Researcher: The binder covers a patch of loops and strands, rich in arginine and proline, on a PemK/MazF family toxin from a Rhodobacterales type II toxin-antitoxin system.

Target: MALKYHPKQGTLVLVHFDRAFKQPEMVKSRPCIVISKRIKQRPNLVTVVPLSTTPPDPVMPYHCEIEIDLDLPPRWRAKTCWVKGDMIYSLSFERVNLFNLGRGEDGRRRYQTSTISQDSFDKVQNCVRAALDL

Starting minibinder: NELEELFAKMDELLDLGEKKVAERAKAKGASKEEIEELEADADIVQELKFAAFENPGKGLEVTNYYFPGDKELKAVVKRMEEVRKENQ

This is the structural model for those sequences.
């Protein structure tokens, strides 16, 4: 289900980069970190950087490893991930999902809306600054 | 083939077959909230199908996470993983 509202900075989201792919082909989805704040004049737009469990080779100043201390579905669960601060995407909400955590005891769907730690988010921002020479 | 039959059985158990999803949307007059719930269900089904296809045990792990206690669904997912392994 696509985003309805701009998430907080540091929210983990699942991004669908190519809607043209269909079953039985695998849809290339990637976990990403929200790095933008809401901009009233630009609705339905969010900026993200992707995560990978594969270490980069070589490791560059725009890469960092962060701890993921958030509840995630089994397919996406990882203790740590590498941030690719050079891969900056400004995307329509239509391509971006919150992680679905299933239904709680009240029968309502739960979505992961918590953020990574401030220390981890600072690392993400530093990776982006390094990529952009800021 | 057997994998296709197992996918169809999984869709039946989850009430998310293509025809049933379309019928539910049409019958309900397709409110925005109802469409969102169908899309969320479809996303979970796709996660389960992907997990069952990828690795032994992953499909069962996803099933236990989203559908705890569903023994029939677990049996279907287990057989899907066995068939995939047999076809390697």
């Amino acid at each position: 289900m696509a985003l309805k509202y701009h998430p907080k900075q540091g929210t983990l989201v699942l991004v669908h980069f190519d809607r043209a792919f269909k079953q039985p082909e695998m849809v290339k989805s990637r976990p990403c970190i929200v790095i933008s704040k809401r901009i009233k004049q630009r609705p339905n737009l969010v900026t993200v950087v992707p995560l990978s469990t594969t270490p980069p080779d070589p490791v560059m100043p725009y890469h960092c490893e962060i701890e993921i201390d958030l509840d995630l579905p089994p397919r996406w669960r990882a203790k740590t991930c590498w941030v690719k601060g050079d891969m900056i995407y400004s995307l329509s909400f239509e391509r971006v999902n919150l992680f679905n955590l299933g239904r709680g005891e009240d029968g309502r769907r739960r979505y992961q809306t918590s953020t990574i730690s401030q220390d981890s988010f600072d690392k993400v921002q530093n990776c982006v600054r390094a990529a952009l020479d800021l | 083939n057997e994998l296709e039959e197992l996918f169809a059985k999984m869709d039946e158990l989850l009430d998310l077959g293509e025809k049933k999803v379309a019928e539910r949307a049409k019958a309900k007059g397709a409110s925005k909230e109802e469409i969102e719930e169908l899309e969320a269900d479809a996303d979970i089904v796709q996660e389960l199908k992907f997990a069952a296809f990828e690795n032994p045990g992953k499909g069962l792990e996803v099933t236990n996470y989203y559908f705890p206690g569903d023994k029939e669904l677990k049996a279907v997912v287990k057989r899907m993983e066995e068939v995939r392994k047999e076809n390697q």

How does it sit?

Modeller: Binder helix 3 presents acidic side chains to the target's K4, R75, R103 and R109, while helix 4 lies against its P73–P74 loop and N100–G102. Every structure and binding effect here is a computed prediction, not a measurement.

Researcher: What do the binder mutations Y65Q and Y66T do?

Modeller: The mutant badly underperforms the starting sequence in silico. These helix 4 tyrosines cover the target's P73, P74, L101 and G102 and hydrogen-bond to D71 and the N100 backbone. With smaller polar residues, no reliable pose emerges, perhaps because the prolines lose their aromatic partners.

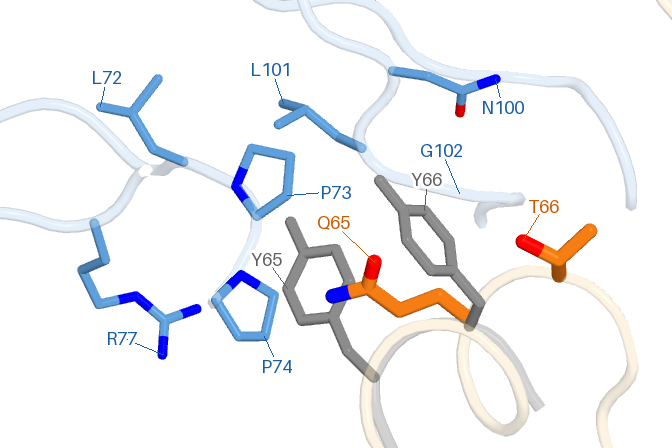
Y65Q and Y66T overlaid on the parent pose near target P73, P74 and L101, with old side chains gray, new ones orange and target residues blue. Only one of the repeated predictions is pictured each time, with dashes for its possible hydrogen bonds; the discussion ignores those that don't recur across predictions.

Researcher: What about Q46M, F50V and A52Y?

Modeller: The modelled interaction gets stronger, making this the parent sequence. On helix 3, M46 gives up the glutamine's contact with target Q23, V50 rests on R75 as phenylalanine did, and position 52 stays off the interface. Binder K58 now meets target P74, but the contacts don't single out a cause.

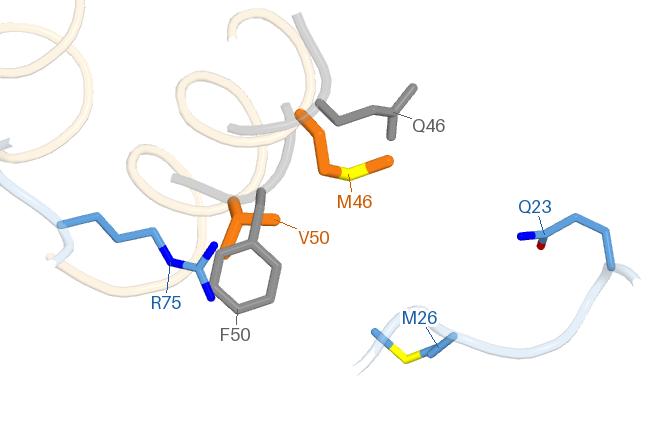
F50V and Q46M beside target Q23, M26 and R75.

Researcher: And I44L with Y66K?

Modeller: They are expected to hurt greatly. In the parent sequence, I44 on helix 3 and Y66 both lean on target N100; the mutant has no dependable placement. Lysine may be a poor substitute for a flat ring on such a basic surface.

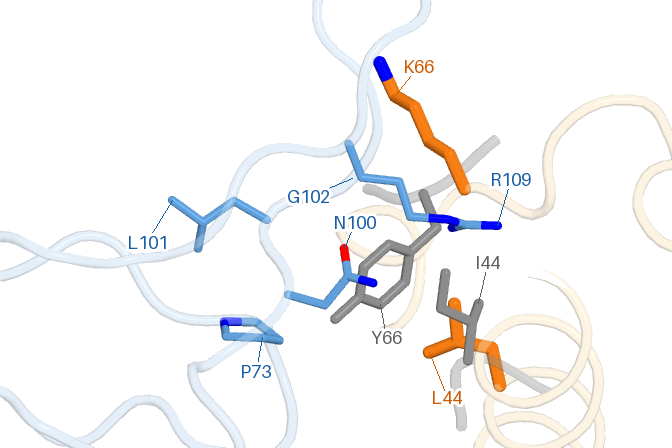
Y66K and I44L overlaid on the parent pose near target P73, N100 and R109.

Researcher: How do E36Y, E61K and Y65Q fare?

Modeller: Far below the parent sequence in silico, with no trustworthy pose. Helix 3 loses the E36 salt bridge to target K4, and helix 4 has both E61 and Y65 replaced where they touch P74. Any of these could contribute.

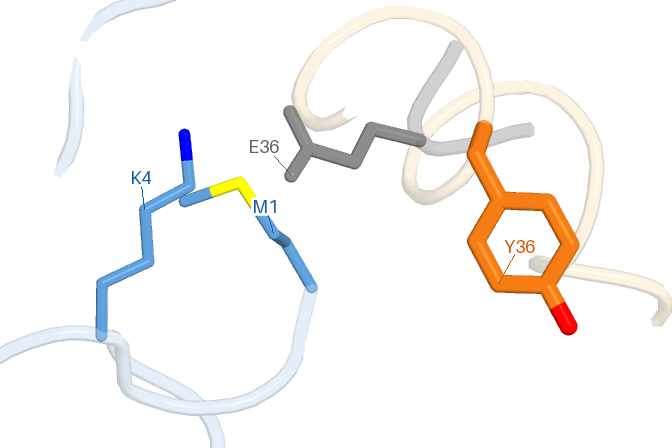
E36Y overlaid on the parent pose beside target M1 and K4.

Researcher: Take E36K, E37D and Y65E.

Modeller: The modelled interaction gets much weaker, and the binder's position becomes uncertain. K36 would face target K4 with a like charge, D37 may be too short for glutamate's salt bridges to R103 and R109, and E65 trades a ring for a charge beside the prolines.

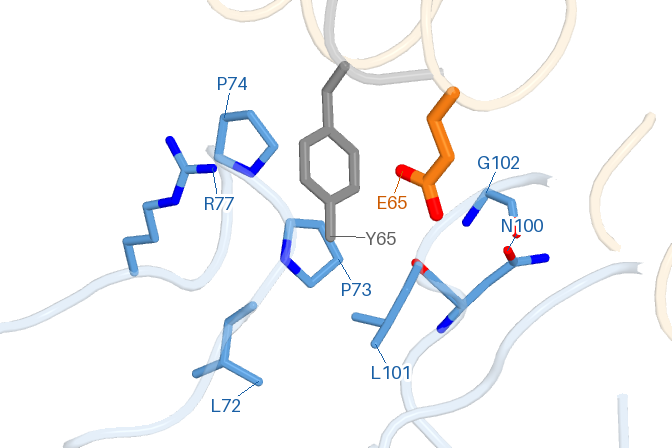
Y65E overlaid on the parent pose near target P73, P74 and L101.

Researcher: What happens with V50F and N64Q?

Modeller: This mutant underperforms heavily in silico. The restored F50 touches target M26 as well as R75, while position 64 on helix 4 makes no lasting contact either way. Valine may fit better, but the contacts don't explain the drop, and N64Q could share the blame.

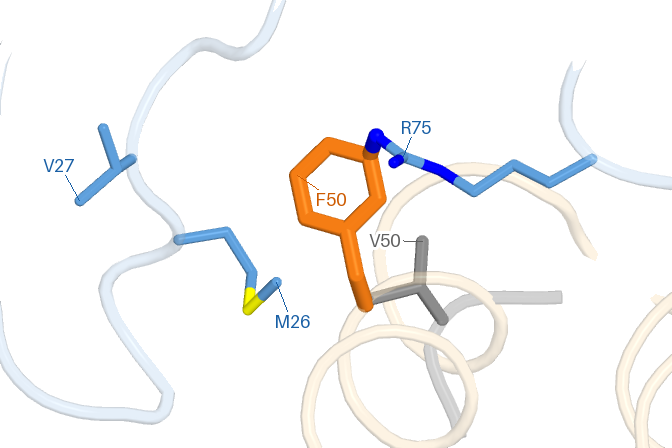
V50F beside target M26, V27 and R75.

Researcher: And E54L with Y66D?

Modeller: Both together are expected to hurt severely, leaving no credible pose. Leucine cannot form the salt bridge from helix 3's E54 to target R75, and aspartate is probably too small to span P73, N100 and G102 as Y66 does.

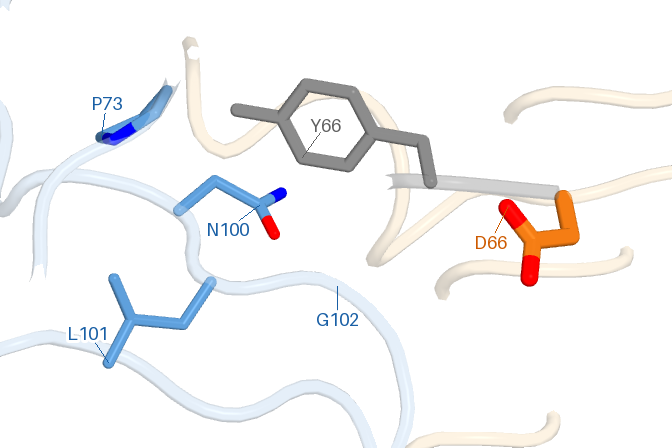
Y66D overlaid on the parent pose near target P73, N100 and G102.

Researcher: What about I44Y and E61D?

Modeller: The modelled interaction weakens sharply. The parent's I44 sits on target N100 and its E61 on P74, but the mutant cannot be placed with confidence. Tyrosine might crowd the first site, or aspartate fall short of the second.

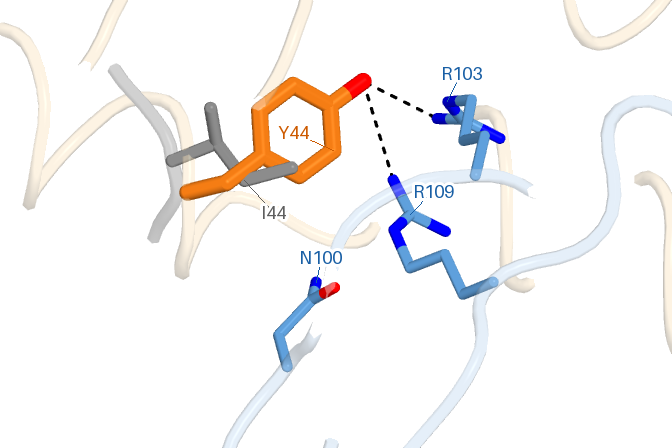
I44Y near target N100, R103 and R109.

Researcher: How about K58M and E61Q?

Modeller: The mutant outperforms in silico and becomes the parent sequence. On helix 4, M58 keeps lysine's contact with target P74 and extends to R75, while Q61 still rests on P74. Binder F7, on helix 1, and M46 gain packing against target P24, though binder K32 comes near the like-charged K4. Removing a positive charge beside R75 plausibly helps, but neither mutation is seen alone.

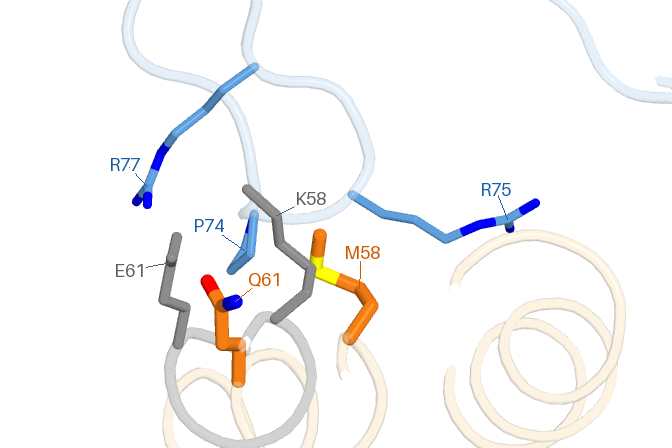
K58M and E61Q beside target P74, R75 and R77.

Researcher: What do K19E, V50G and Y66F do?

Modeller: They are expected to hurt. Loop position 19 stays clear of the target. V50 nestles against target P24, V27 and R75, whereas glycine only grazes R75, and binder M46 loses V27. F66 preserves the ring's packing but lacks the hydroxyl to bond with the N100 backbone. Either loss could matter.

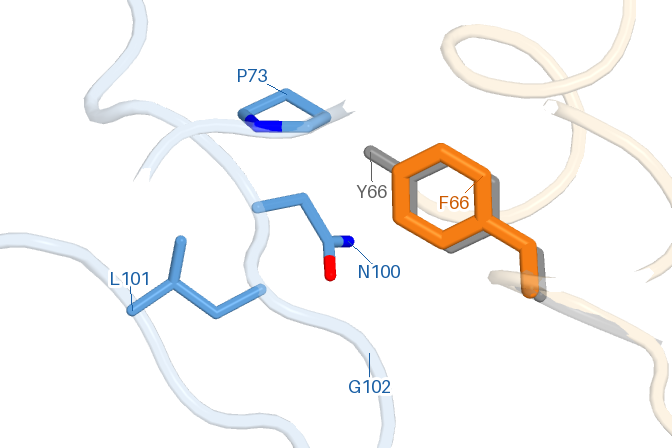
Y66F beside target P73, N100 and G102.

Researcher: And V62I, Y65H and Y66H?

Modeller: The modelled interaction gets weaker. I62 on helix 4 sits more firmly on target R75 than valine did. H65 keeps P74, L101 and a hydrogen bond to the L101 backbone, but loses P73; H66 retains only packing on N100. Smaller rings seem able to hold the pose while covering less surface.

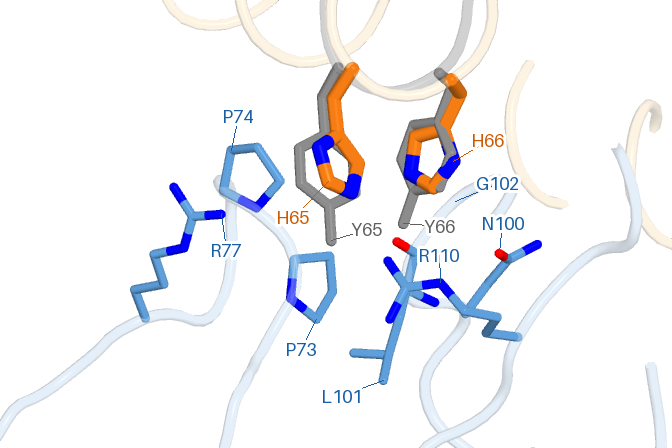
Y65H and Y66H near target P73, P74, N100 and L101.

Researcher: What about A40E with F53L?

Modeller: That pair underperforms in silico. On helix 3, A40 touches just target R109; glutamate also reaches M1 and Y111, hydrogen-bonding to N100 and the M1 backbone. However, binder D43 loses its own bond to M1, L53 keeps target P24 but not E25, and binder F7 leaves P24. The gains apparently don't offset the losses.

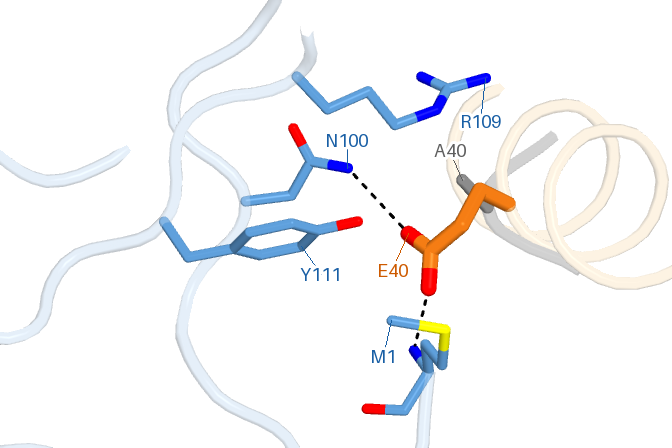
A40E among target M1, N100, R109 and Y111.

Researcher: How do G17Y, E54K and N55Y fare?

Modeller: They are expected to hurt a great deal. Loop position 17 remains off the interface. K54 forfeits the salt bridge to target R75, and Y55, in the following loop, packs on R75 without asparagine's hydrogen bond. Binder F7 and M46 also leave target P24. R75 probably prefers its original polar partners.

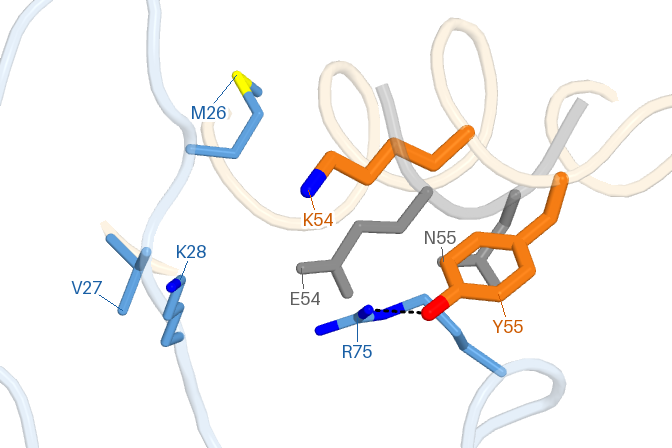
N55Y and E54K near target M26, V27 and R75.

Researcher: Take E37Y and A40L.

Modeller: The modelled interaction becomes far weaker, and the binder shifts. E37's salt bridges to target R103 and R109 give way to backbone hydrogen bonds and tyrosine packing on R108 and R109. L40 only brushes R109, where alanine sat snugly. Bulk seems a poor replacement for charge pairing here.

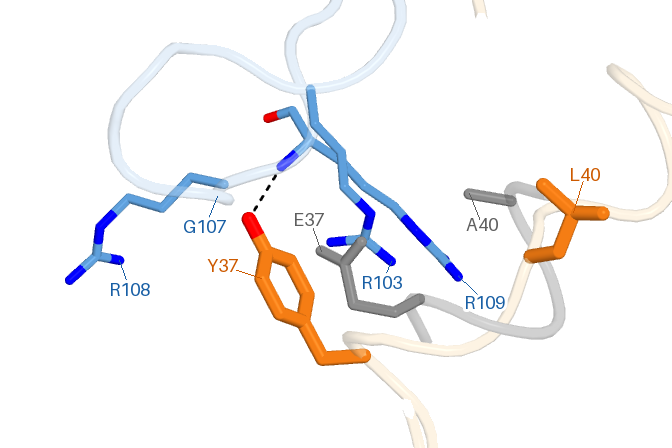
E37Y and A40L near target R103, R108 and R109, with the parent binder overlaid on the new pose.

Researcher: And E54Q with Y65I?

Modeller: The mutant underperforms by a wide margin in silico and has no convincing pose. Glutamine removes the charge paired with target R75, while isoleucine offers neither tyrosine's flat face for P73 and P74 nor its hydroxyl for the L101 backbone.

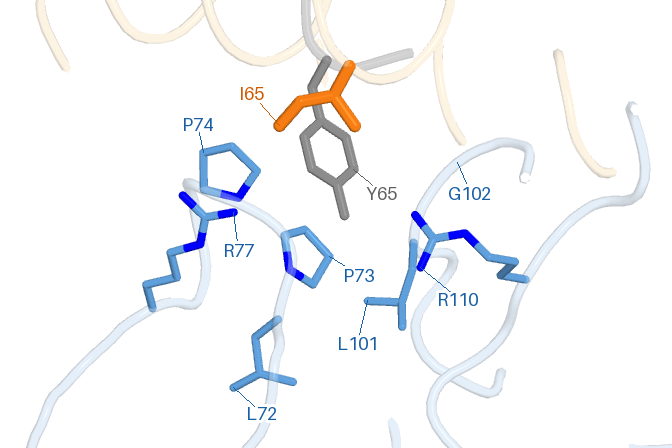
Y65I overlaid on the parent pose near target P73, P74 and L101.

Researcher: What about G17E and E39K?

Modeller: They are expected to hurt considerably. Position 17 still makes no stable contact. On helix 3, E39 grazes target M1, whereas K39 grazes R103 and R109. Binder L38 picks up target R103 and R108, while binder E36 leaves M1 and F7 leaves P24. Charge repulsion may reseat the helix, though losing the loop glycine could also matter.

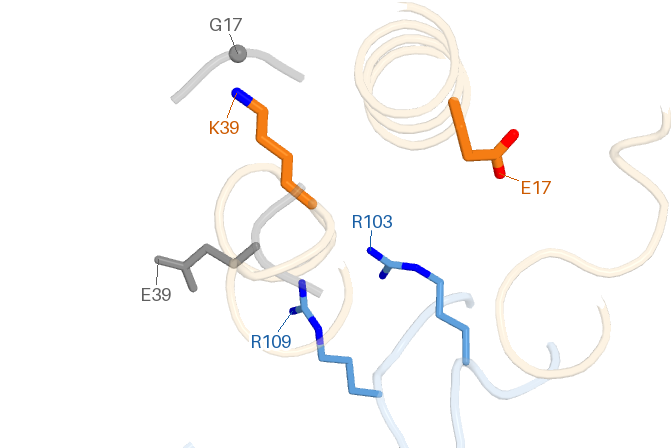
E39K and G17E, with target R103 and R109 drawn and the parent binder overlaid on the new pose.

Researcher: Which design is best overall?

Modeller: The one carrying Q46M, F50V, A52Y, K58M and E61Q. It far outperforms the starting sequence in silico, with a confidently predicted interface.

Final sequence: NELEELFAKMDELLDLGEKKVAERAKAKGASKEEIEELEADADIVMELKVAYFENPGMGLQVTNYYFPGDKELKAVVKRMEEVRKENQ

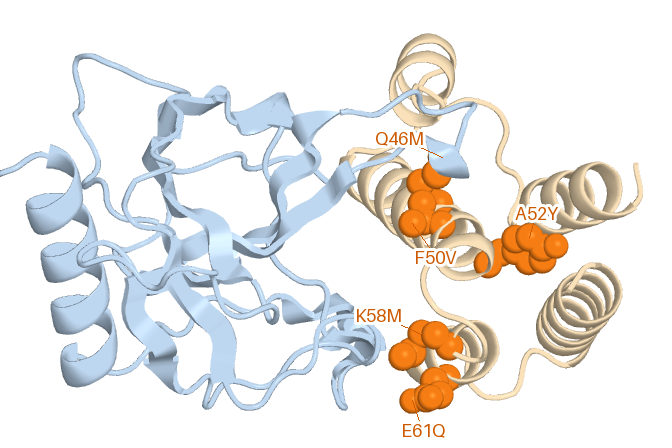
The final complex, with the target pale blue, the binder pale orange and side chains that differ from the start as orange spheres.

Researcher: So what does this target want from a binder?

Modeller: The predictions favor tyrosines at binder positions 65 and 66, covering the target's P73–P74 and N100–G102 and hydrogen-bonding to its backbone. They favor acidic partners for its basic residues: E36 for K4, E37 and D41 for the R103/R109 patch, and E47 and E54 for R75, supported by N55. Hydrophobic M46, V50 and F53 suit the surface around target P24, and uncharged M58 and Q61 suit P74.

They disfavor non-aromatic residues at 65 or 66, lysine at 36, 39 or 54, larger side chains at 40 or 44, and either glycine or phenylalanine at 50. Because every mutant combines mutations, each single-position preference remains an inference.